Engineer: The target is an AcrR family DNA-binding transcriptional regulator from Arcanobacterium: MVKQARSMQTRKSILDATHRVIIRDGASKITVSAITAEADITRSLFYHYFATKEEVVEALLDYVIDEFLEELEEWNNAREPGNIEKALDEATVLMRKILHEDGPFATSLAHDANAQLYLVFIDRAARRIALYISETTVQDYEKRHSISISHINETLYILLTGLAALIRSNPEISNEKIARIIAETLHLHTHFI

The starting nanobody, numbered sequentially along its chain, is: QVQLQESGGGLVQAGGSLRLSCAVSGIDISKFIVYWYRQAPGKQRELVAIIFRRGSTGYADSAKGRFTISRDNTKNTVYLQMDNLKPEDTAVYYCNANRALSSYWGQGTQVTVSS

Predicted complex (target, then binder):
């Protein structure tokens, strides 16, 4: 028990150190050497937890996505079970935030130095959010309504990645227009009214 | 409603100390990463210190060894202890509470270090 708790704390410290490197230097400067220097650990200890820098970056991205899903559950799903449109609206809030200096990475993922990080984040976020909505929010929606979309998980993934691209290419797009695109794509708006 | 209120700034002689507080209401600060930023006139805003949800901390090079960030979850408050202050530390200091969907800023507190 104590040994496992210390091992988990070390893993989390490596994630936090990786996050600090991204904040300070940008994602293009991530190396095992930079992470180990920041965490004040040996390379051998790093490799005990992660095989590559890509693995630790992916784990950090998963942490951010986990925080989104936790926050979504606190606000939307606990209060409005089955509101698929609201869950997707909140996902677009996350997608806007990662493009700003004040976002969860304290640097804009719109910068060229962070382009690879952005691509990995959007793919992982879209997959995990689509799965979450499919396994929770859609199930609650189906308690009172029917869904005519036979491949809802894939449809949500496509919609989330498309919305992320749209927001990146047209940052001025209004939340109202995004909400309309969601409603028209999923045909759910008429079922709630 | 969410409010972040910085306090503890003021005028201090070089070599002195100040303790900044960021008192938080409307949210549970233990669920957030908290940053201290500073901005001097005519300069870009710069990150000074970080405290993560899990309690680990990080510092800008200019702050290492002199500044200490801490959090008291029972008081819903984050602190920045600033020791051995230098005139170049003169700035408005801001706290930011950040989460995946949420980012909240305080209004800032002025720190002035005289030589």
């Amino acid at each position: 028990m104590v040994k496992q708790a210390r091992s988990m704390q070390t893993r989390k410290s490596i994630l936090d150190a990786t996050h600090r490197v991204i904040i300070r230097d940008g994602a293009s400067k991530i190396t095992v050497s930079a992470i180990t220097a920041e965490a004040d650990i040996t390379r051998s200890l790093f490799y005990h937890y992660f095989a590559t820098k890509e693995e630790v970056v992916e784990a950090l991205l998963d942490y951010v996505i986990d925080e989104f899903l936790e926050e979504l559950e606190e606000w939307n799903n606990a209060r409005e079970p089955g509101n698929i449109e609201k869950a997707l609206d909140e996902a677009t809030v996350l997608m806007r935030k990662i493009l700003h200096e004040d976002g969860p990475f304290a640097t804009s993922l719109a910068h060229d130095a962070n382009a690879q990080l952005y691509l990995v984040f959007i793919d992982r976020a879209a997959r995990r959010i689509a799965l979450y909505i499919s396994e929770t929010t859609v199930q609650d929606y189906e308690k009172r309504h029917s869904i005519s979309i036979s491949h809802i998980n894939e449809t949500l993934y496509i919609l989330l990645t498309g919305l992320a691209a749209l927001i990146r290419s047209n940052p001025e797009i209004s939340n109202e227009k995004i909400a309309r695109i969601i409603a028209e794509t999923l045909h759910l708006h008429t079922h709630f009214i | 409603q969410v409010q972040l209120q910085e306090s503890g700034g003021g005028l201090v002689q070089a070599g002195g100390s100040l303790r900044l507080s960021c008192a938080v209401s409307g949210i549970d600060i233990s669920k957030f990463i908290v940053y201290w930023y500073r901005q001097a006139p005519g300069k870009q805003r710069e990150l000074v210190a970080i405290i993560f949800r899990r309690g680990s901390t990080g510092y800008a090079d200019s702050a290492k060894g002199r500044f200490t960030i801490s959090r008291d979850n029972t008081k819903n408050t984050v602190y920045l202890q600033m020791d051995n202050l230098k005139p170049e530390d003169t700035a408005v200091y801001y706290c930011n509470a950040n989460r995946a969907l949420s980012s909240y800023w305080g209004q800032g507190t002025q720190v002035t270090v005289s030589s």

Analyst: Every structure and outcome here is a structural model's prediction, plausible but unconfirmed by measurement.

Engineer: What does the first replacement, T57S in CDR2, do?

Analyst: It is predicted to be harmless, with no real gain. The binder's Thr57 only grazes the target's Arg20, and serine does the same, so the lost methyl group seems to matter little. The starting sequence remains the working design.

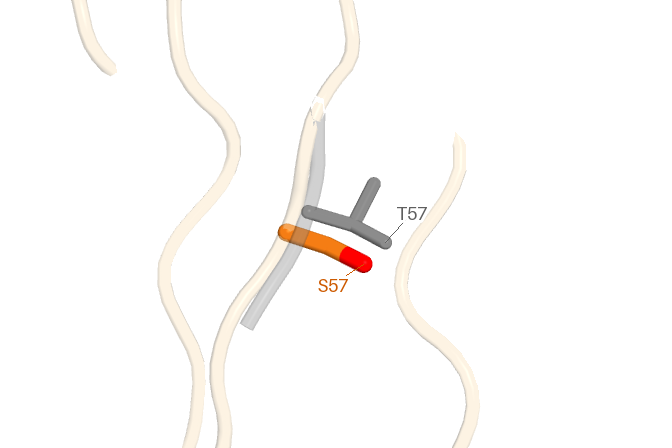
T57S, with the old side chain gray and the new one orange; target residues, blue in these close-ups, are too distant to appear here. Throughout, dashed lines are the polar contacts of just the one model drawn; the text goes by what most predictions agree on, which may be fewer bonds.

Engineer: What about S102D in CDR3?

Analyst: That is predicted to diminish binding sharply, and it is dropped. The binder's Ser102 hydrogen-bonds to the target's Glu71 and, through its backbone, to Lys97. The variant cannot be placed reliably, but aspartate would plausibly set one negative charge against another at Glu71.

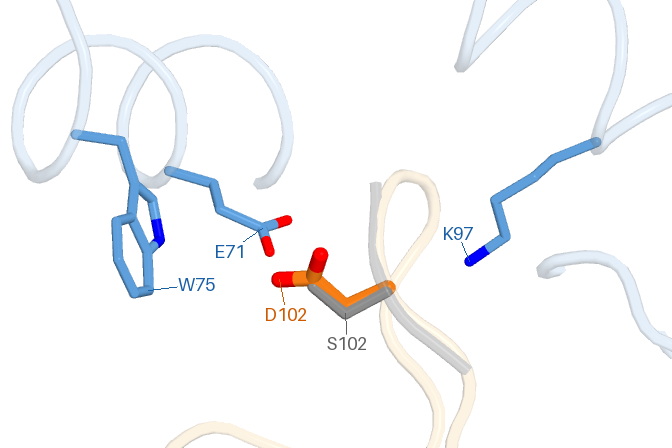
S102D laid onto the earlier pose, with target Glu71, Trp75 and Lys97.

Engineer: And G58P/R99Y, in CDR2 and CDR3?

Analyst: The pair gives a far poorer predicted binder and is set aside. The binder's Arg99 forms salt bridges with the target's Glu70 and Glu74, while Gly58 just brushes target Arg20. No trustworthy pose emerges. Tyrosine lacks arginine's charge and proline constrains the backbone, so either could be responsible.

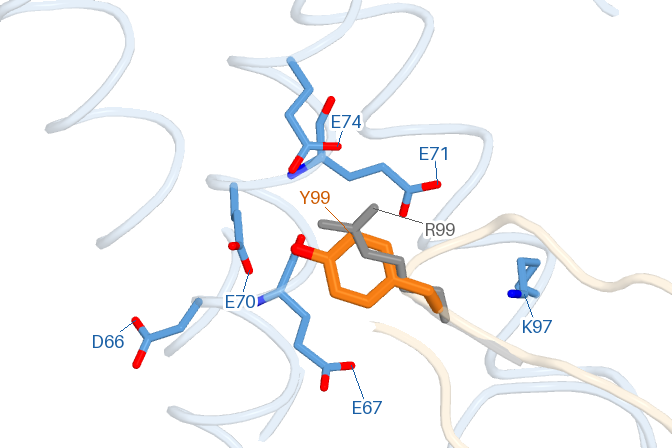
R99Y laid onto the earlier pose, with target residues including Glu70, Glu71 and Glu74.

Engineer: How does I50F/L101I fare?

Analyst: It is predicted to boost binding greatly and becomes the working design. In CDR2, Ile50 hardly reaches the target's Ile23, whereas Phe50 lies against both Ile23 and Arg20. Framework Leu47 now meets Ile23 too. In CDR3, Ile101 keeps leucine's contacts with target Phe68, Glu71 and Glu90 but gives up Val93 and Leu94. The ring's broader packing may outweigh those losses, though the two replacements are not separated.

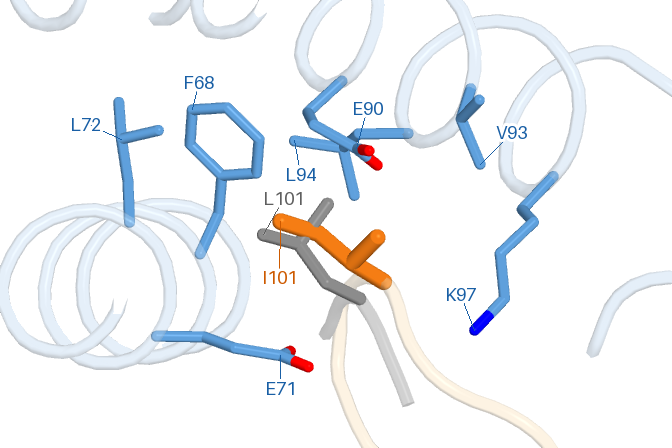
L101I, with target residues including Phe68, Glu71, Glu90 and Leu94.

Engineer: What happens with F50G/S102W on that background?

Analyst: This is predicted to be very harmful, so the working design stands. Glycine removes the ring resting on the target's Arg20 and Ile23, and tryptophan replaces the small hydroxyl bonded to target Glu71 with something much bulkier. Without a dependable pose, both explanations remain guesses.

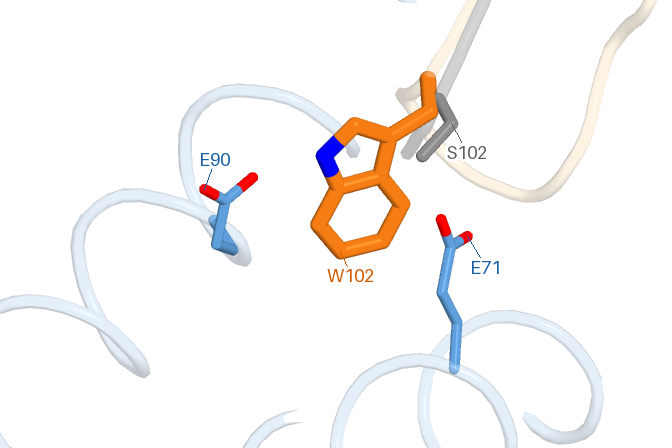
S102W laid onto the earlier pose, with target Glu71 and Glu90.

Engineer: And N98Q, in CDR3?

Analyst: Predicted binding is essentially unchanged, and the replacement is not kept. The binder's Asn98 hydrogen-bonds to the target's Lys97, while the longer glutamine bonds to the backbone of target Asp102. That looks like an even trade.

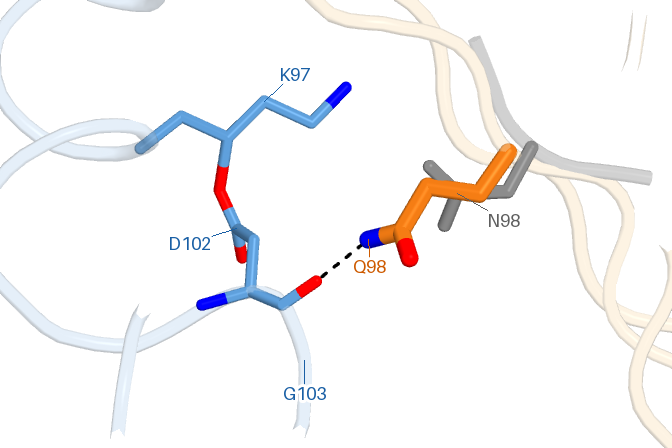
N98Q, with target Lys97, Asp102 and Gly103.

Engineer: What does Y35M/R99N do?

Analyst: It makes a much poorer predicted binder, with no reliable placement, and is discarded. In the working design, Tyr35 of CDR1 rests on the target's Ile23, and Arg99 pairs with target Glu71 and Glu74. Methionine lacks the flat ring, and asparagine is short and neutral, so both contacts may suffer.

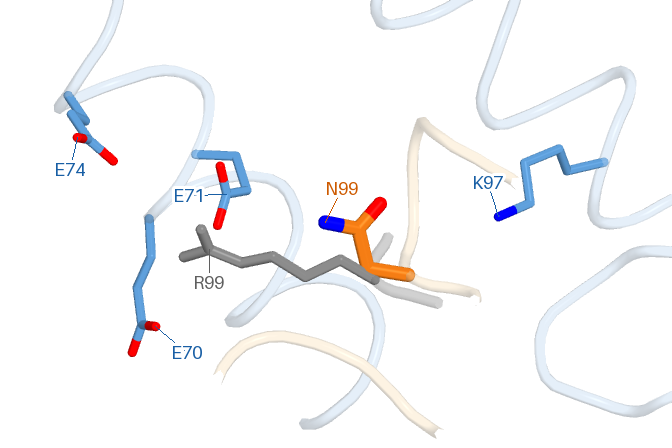
R99N, with target Glu70, Glu71, Glu74 and Lys97.

Engineer: What about R99G alone?

Analyst: Binding is predicted to diminish greatly, so arginine stays. Glycine keeps the backbone hydrogen bond to the target's Lys97 but loses the salt bridges to Glu71 and Glu74. The pose shifts, parting binder Tyr35 from target Ile23 and binder Arg53 from target Glu67. This isolated change suggests that the long, positive side chain anchors the nanobody on the acidic helix.

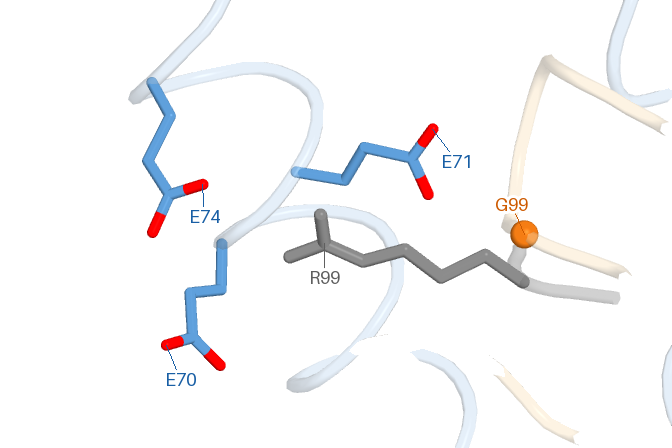
R99G, with target Glu70, Glu71 and Glu74.

Engineer: How about F32Y/A100V, in CDR1 and CDR3?

Analyst: They are predicted to be harmless but no help, and are left out. Neither ring at binder position 32 touches the target consistently. Val100 meets the same target residues as alanine, Glu67 and Phe68, and loses a backbone hydrogen bond to Lys97. Its modest extra bulk finds no new partner.

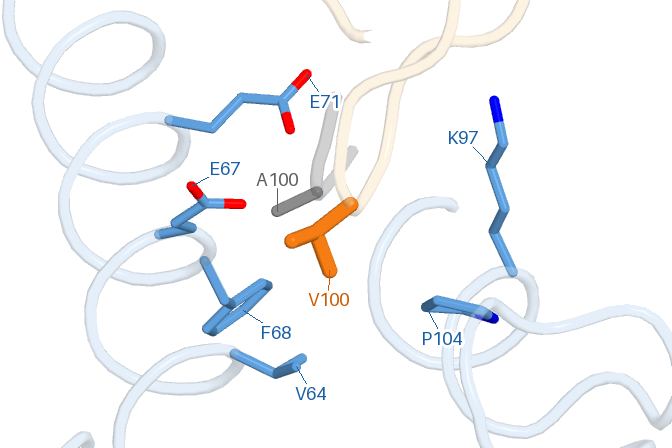
A100V, with target residues including Val64, Glu67, Phe68 and Pro104.

Engineer: And F50L/G58I, both in CDR2?

Analyst: The result is a far poorer predicted binder, so Phe50 and Gly58 remain. Leu50 has no lasting target contact, and Ile58 takes over the packing on the target's Arg20 and Ile23. Binder Tyr35 and Leu47 also lose Ile23. Covering this patch from position 58 apparently cannot substitute for the original arrangement.

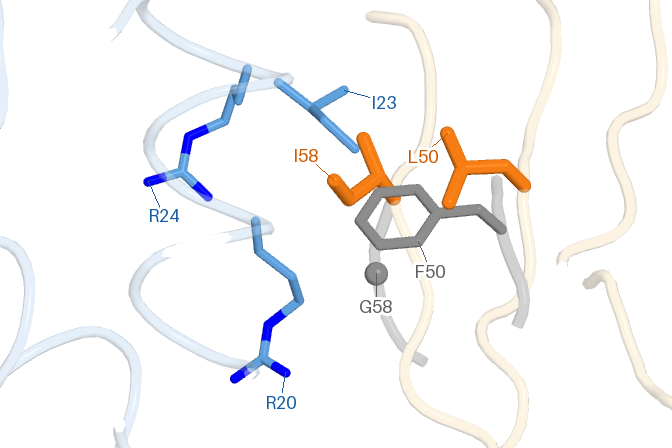
F50L/G58I, with target Arg20, Ile23 and Arg24.

Engineer: What comes of S56E/A100W?

Analyst: Predicted binding stays about level, and neither is adopted. Trp100 reaches well beyond alanine, into a hydrophobic pocket that includes the target's Val64, Phe68, Phe105 and Phe121. In CDR2, Glu56 turns serine's hydrogen bond with target Arg20 into a salt bridge, but sits near the negative target Asp16. Binder Arg53 also loses its bridge to target Glu67. Gains and costs may cancel.

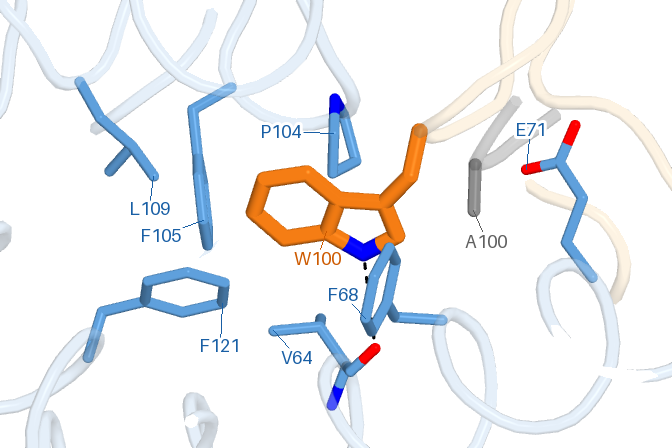
A100W, with target residues including Val64, Phe68, Phe105 and Phe121.

Engineer: What about F50L/R53K?

Analyst: That pair is predicted to be strongly harmful and is not carried forward. Leu50 only skims the target's Ile23. In CDR2, Arg53 bridges target Glu67 and Glu70, whereas lysine holds just Glu67. Both variants with Leu50 fare badly, which suggests the ring matters, although each carries another replacement.

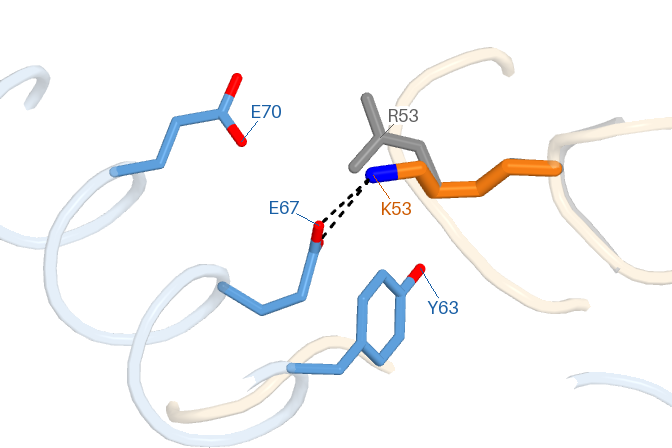
R53K, with target Tyr63, Glu67 and Glu70.

Engineer: And F52L, in the same loop?

Analyst: It gives a better predicted binder, which becomes the working design. Leu52 keeps phenylalanine's packing on the target's Asp16, His19 and Arg20 but lets go of Ile23, as does binder Leu47. Binder Arg99 regains a salt bridge to target Glu70. A smaller side chain may let the nanobody settle more comfortably, but the contacts do not clearly explain the gain.

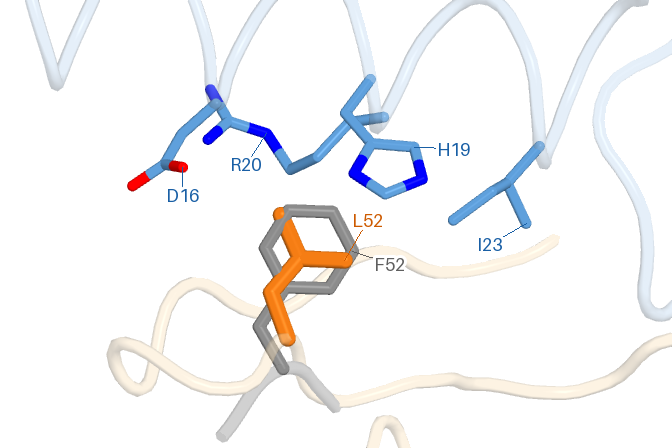
F52L, with target Asp16, His19, Arg20 and Ile23.

Engineer: How does N98Q/A100F do?

Analyst: It is predicted to boost binding, and both replacements join the working design. Where alanine touches the target's Glu67 and Phe68, Phe100 extends among Val64, Phe68, Ile98, Pro104 and Phe121. Binder Gln98 trades target Lys97 for the Asp102 backbone and Gly103, and binder Tyr35 gains hydrogen bonds to that same loop. Burying the ring plausibly offsets two salt bridges lost elsewhere. N98Q alone made no difference earlier, but the pair may cooperate.

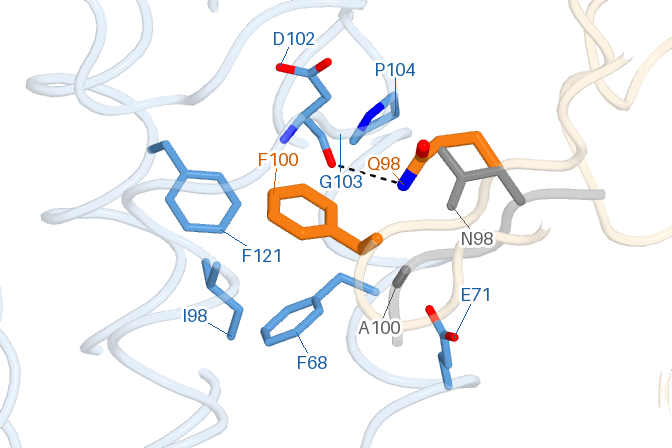
N98Q/A100F, with target residues including Phe68, Asp102, Gly103 and Phe121.

Engineer: What does Y35S do?

Analyst: The variant is a poorer predicted binder, so tyrosine is retained. Tyr35 packs against the target's Ile23 and Ala106 and hydrogen-bonds to the backbones of Gly103 and Ala106. Serine makes no stable contact. It still has a hydroxyl, but presumably lacks the reach to link the target's helix and loop.

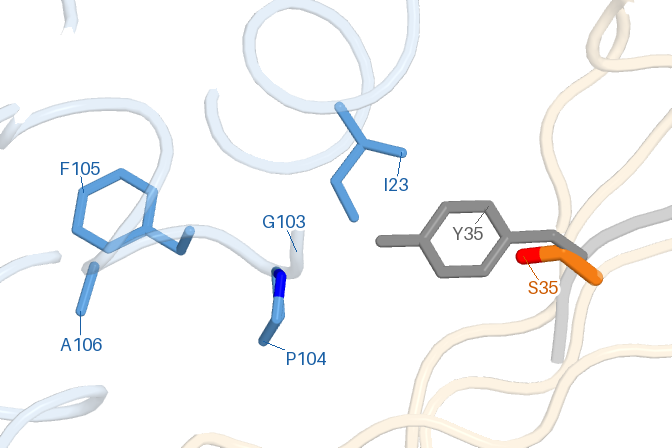
Y35S, with target residues including Ile23, Gly103 and Ala106.

Engineer: And S56D/F100W?

Analyst: This is predicted to be harmless, without improving on the working design, and is not taken up. Trp100 adds the target's Phe105 and Leu109 to the pocket contacts and bonds to the Val64 backbone. Asp56 gains a salt bridge with target Arg20 but brings its charge near Asp16, and binder Tyr35 loses its bond to target Gly103. Again, the effects may balance.

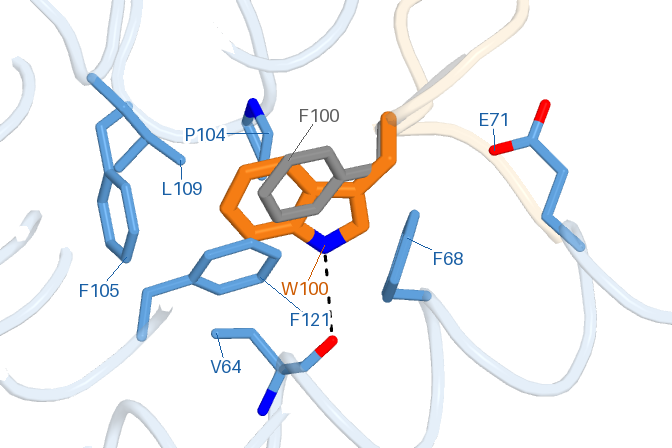
F100W, with target residues including Val64, Phe68, Phe105 and Leu109.

Engineer: What about R99A/I101H?

Analyst: Together they are predicted to diminish binding severely and are dropped. Ala99 forfeits the salt bridges to the target's Glu71 and Glu74. Ile101 nestles against target residues including Phe68, Leu72, Trp75 and Leu94, whereas the more polar histidine contacts only Glu71. The pose shifts, probably because both a charged anchor and a hydrophobic one are gone.

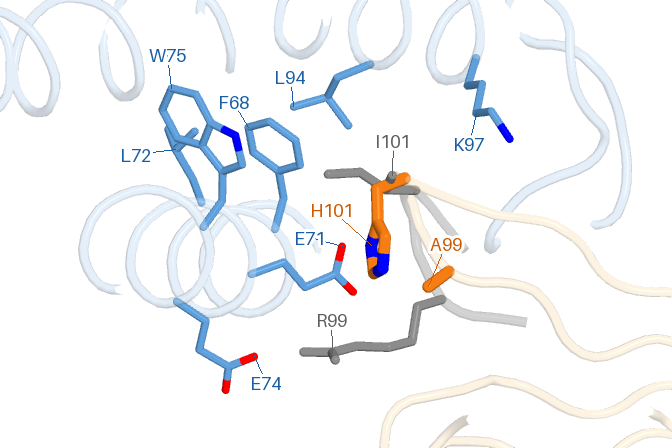
R99A/I101H, with target residues including Phe68, Glu71, Glu74, Trp75 and Leu94.

Engineer: Which design is best overall?

Analyst: The one carrying I50F/F52L/N98Q/A100F/L101I, a far better predicted binder than the start, with a confidently modelled interface: QVQLQESGGGLVQAGGSLRLSCAVSGIDISKFIVYWYRQAPGKQRELVAFILRRGSTGYADSAKGRFTISRDNTKNTVYLQMDNLKPEDTAVYYCNAQRFISSYWGQGTQVTVSS

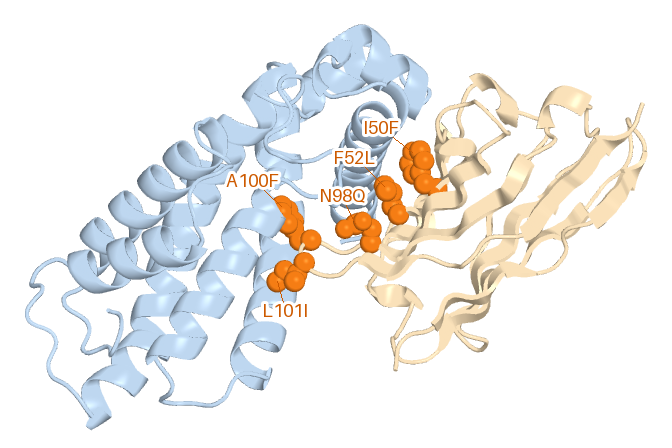
The final complex, with the target pale blue, the binder pale orange and the side chains that differ from the start as orange spheres.

Engineer: So what does this target want from a binder?

Analyst: The predictions favor hydrophobic packing flanked by positive charge. In CDR3, that means Arg99 against the target's Glu71 and Glu74, an aromatic ring at 100 in the pocket by target Phe68 and Phe121, and an aliphatic residue at 101. Small, neutral Ser102 bonds to target Glu71, and Gln98 reaches the backbone of target Asp102.

Around the target's Arg20 and Ile23, they favor binder Phe50, leucine over phenylalanine at 52, and Tyr35 reaching across to the loop backbone. Binder Arg53 and Arg54 complement nearby acidic residues, though their individual worth is untested.

They argue against removing Arg99, shrinking Tyr35 or putting an acid at binder position 102 and, less directly, against losing the ring at 50 or making 101 polar. Acids at binder position 56 show no net benefit in the pairs tried, perhaps because target Asp16 lies so close.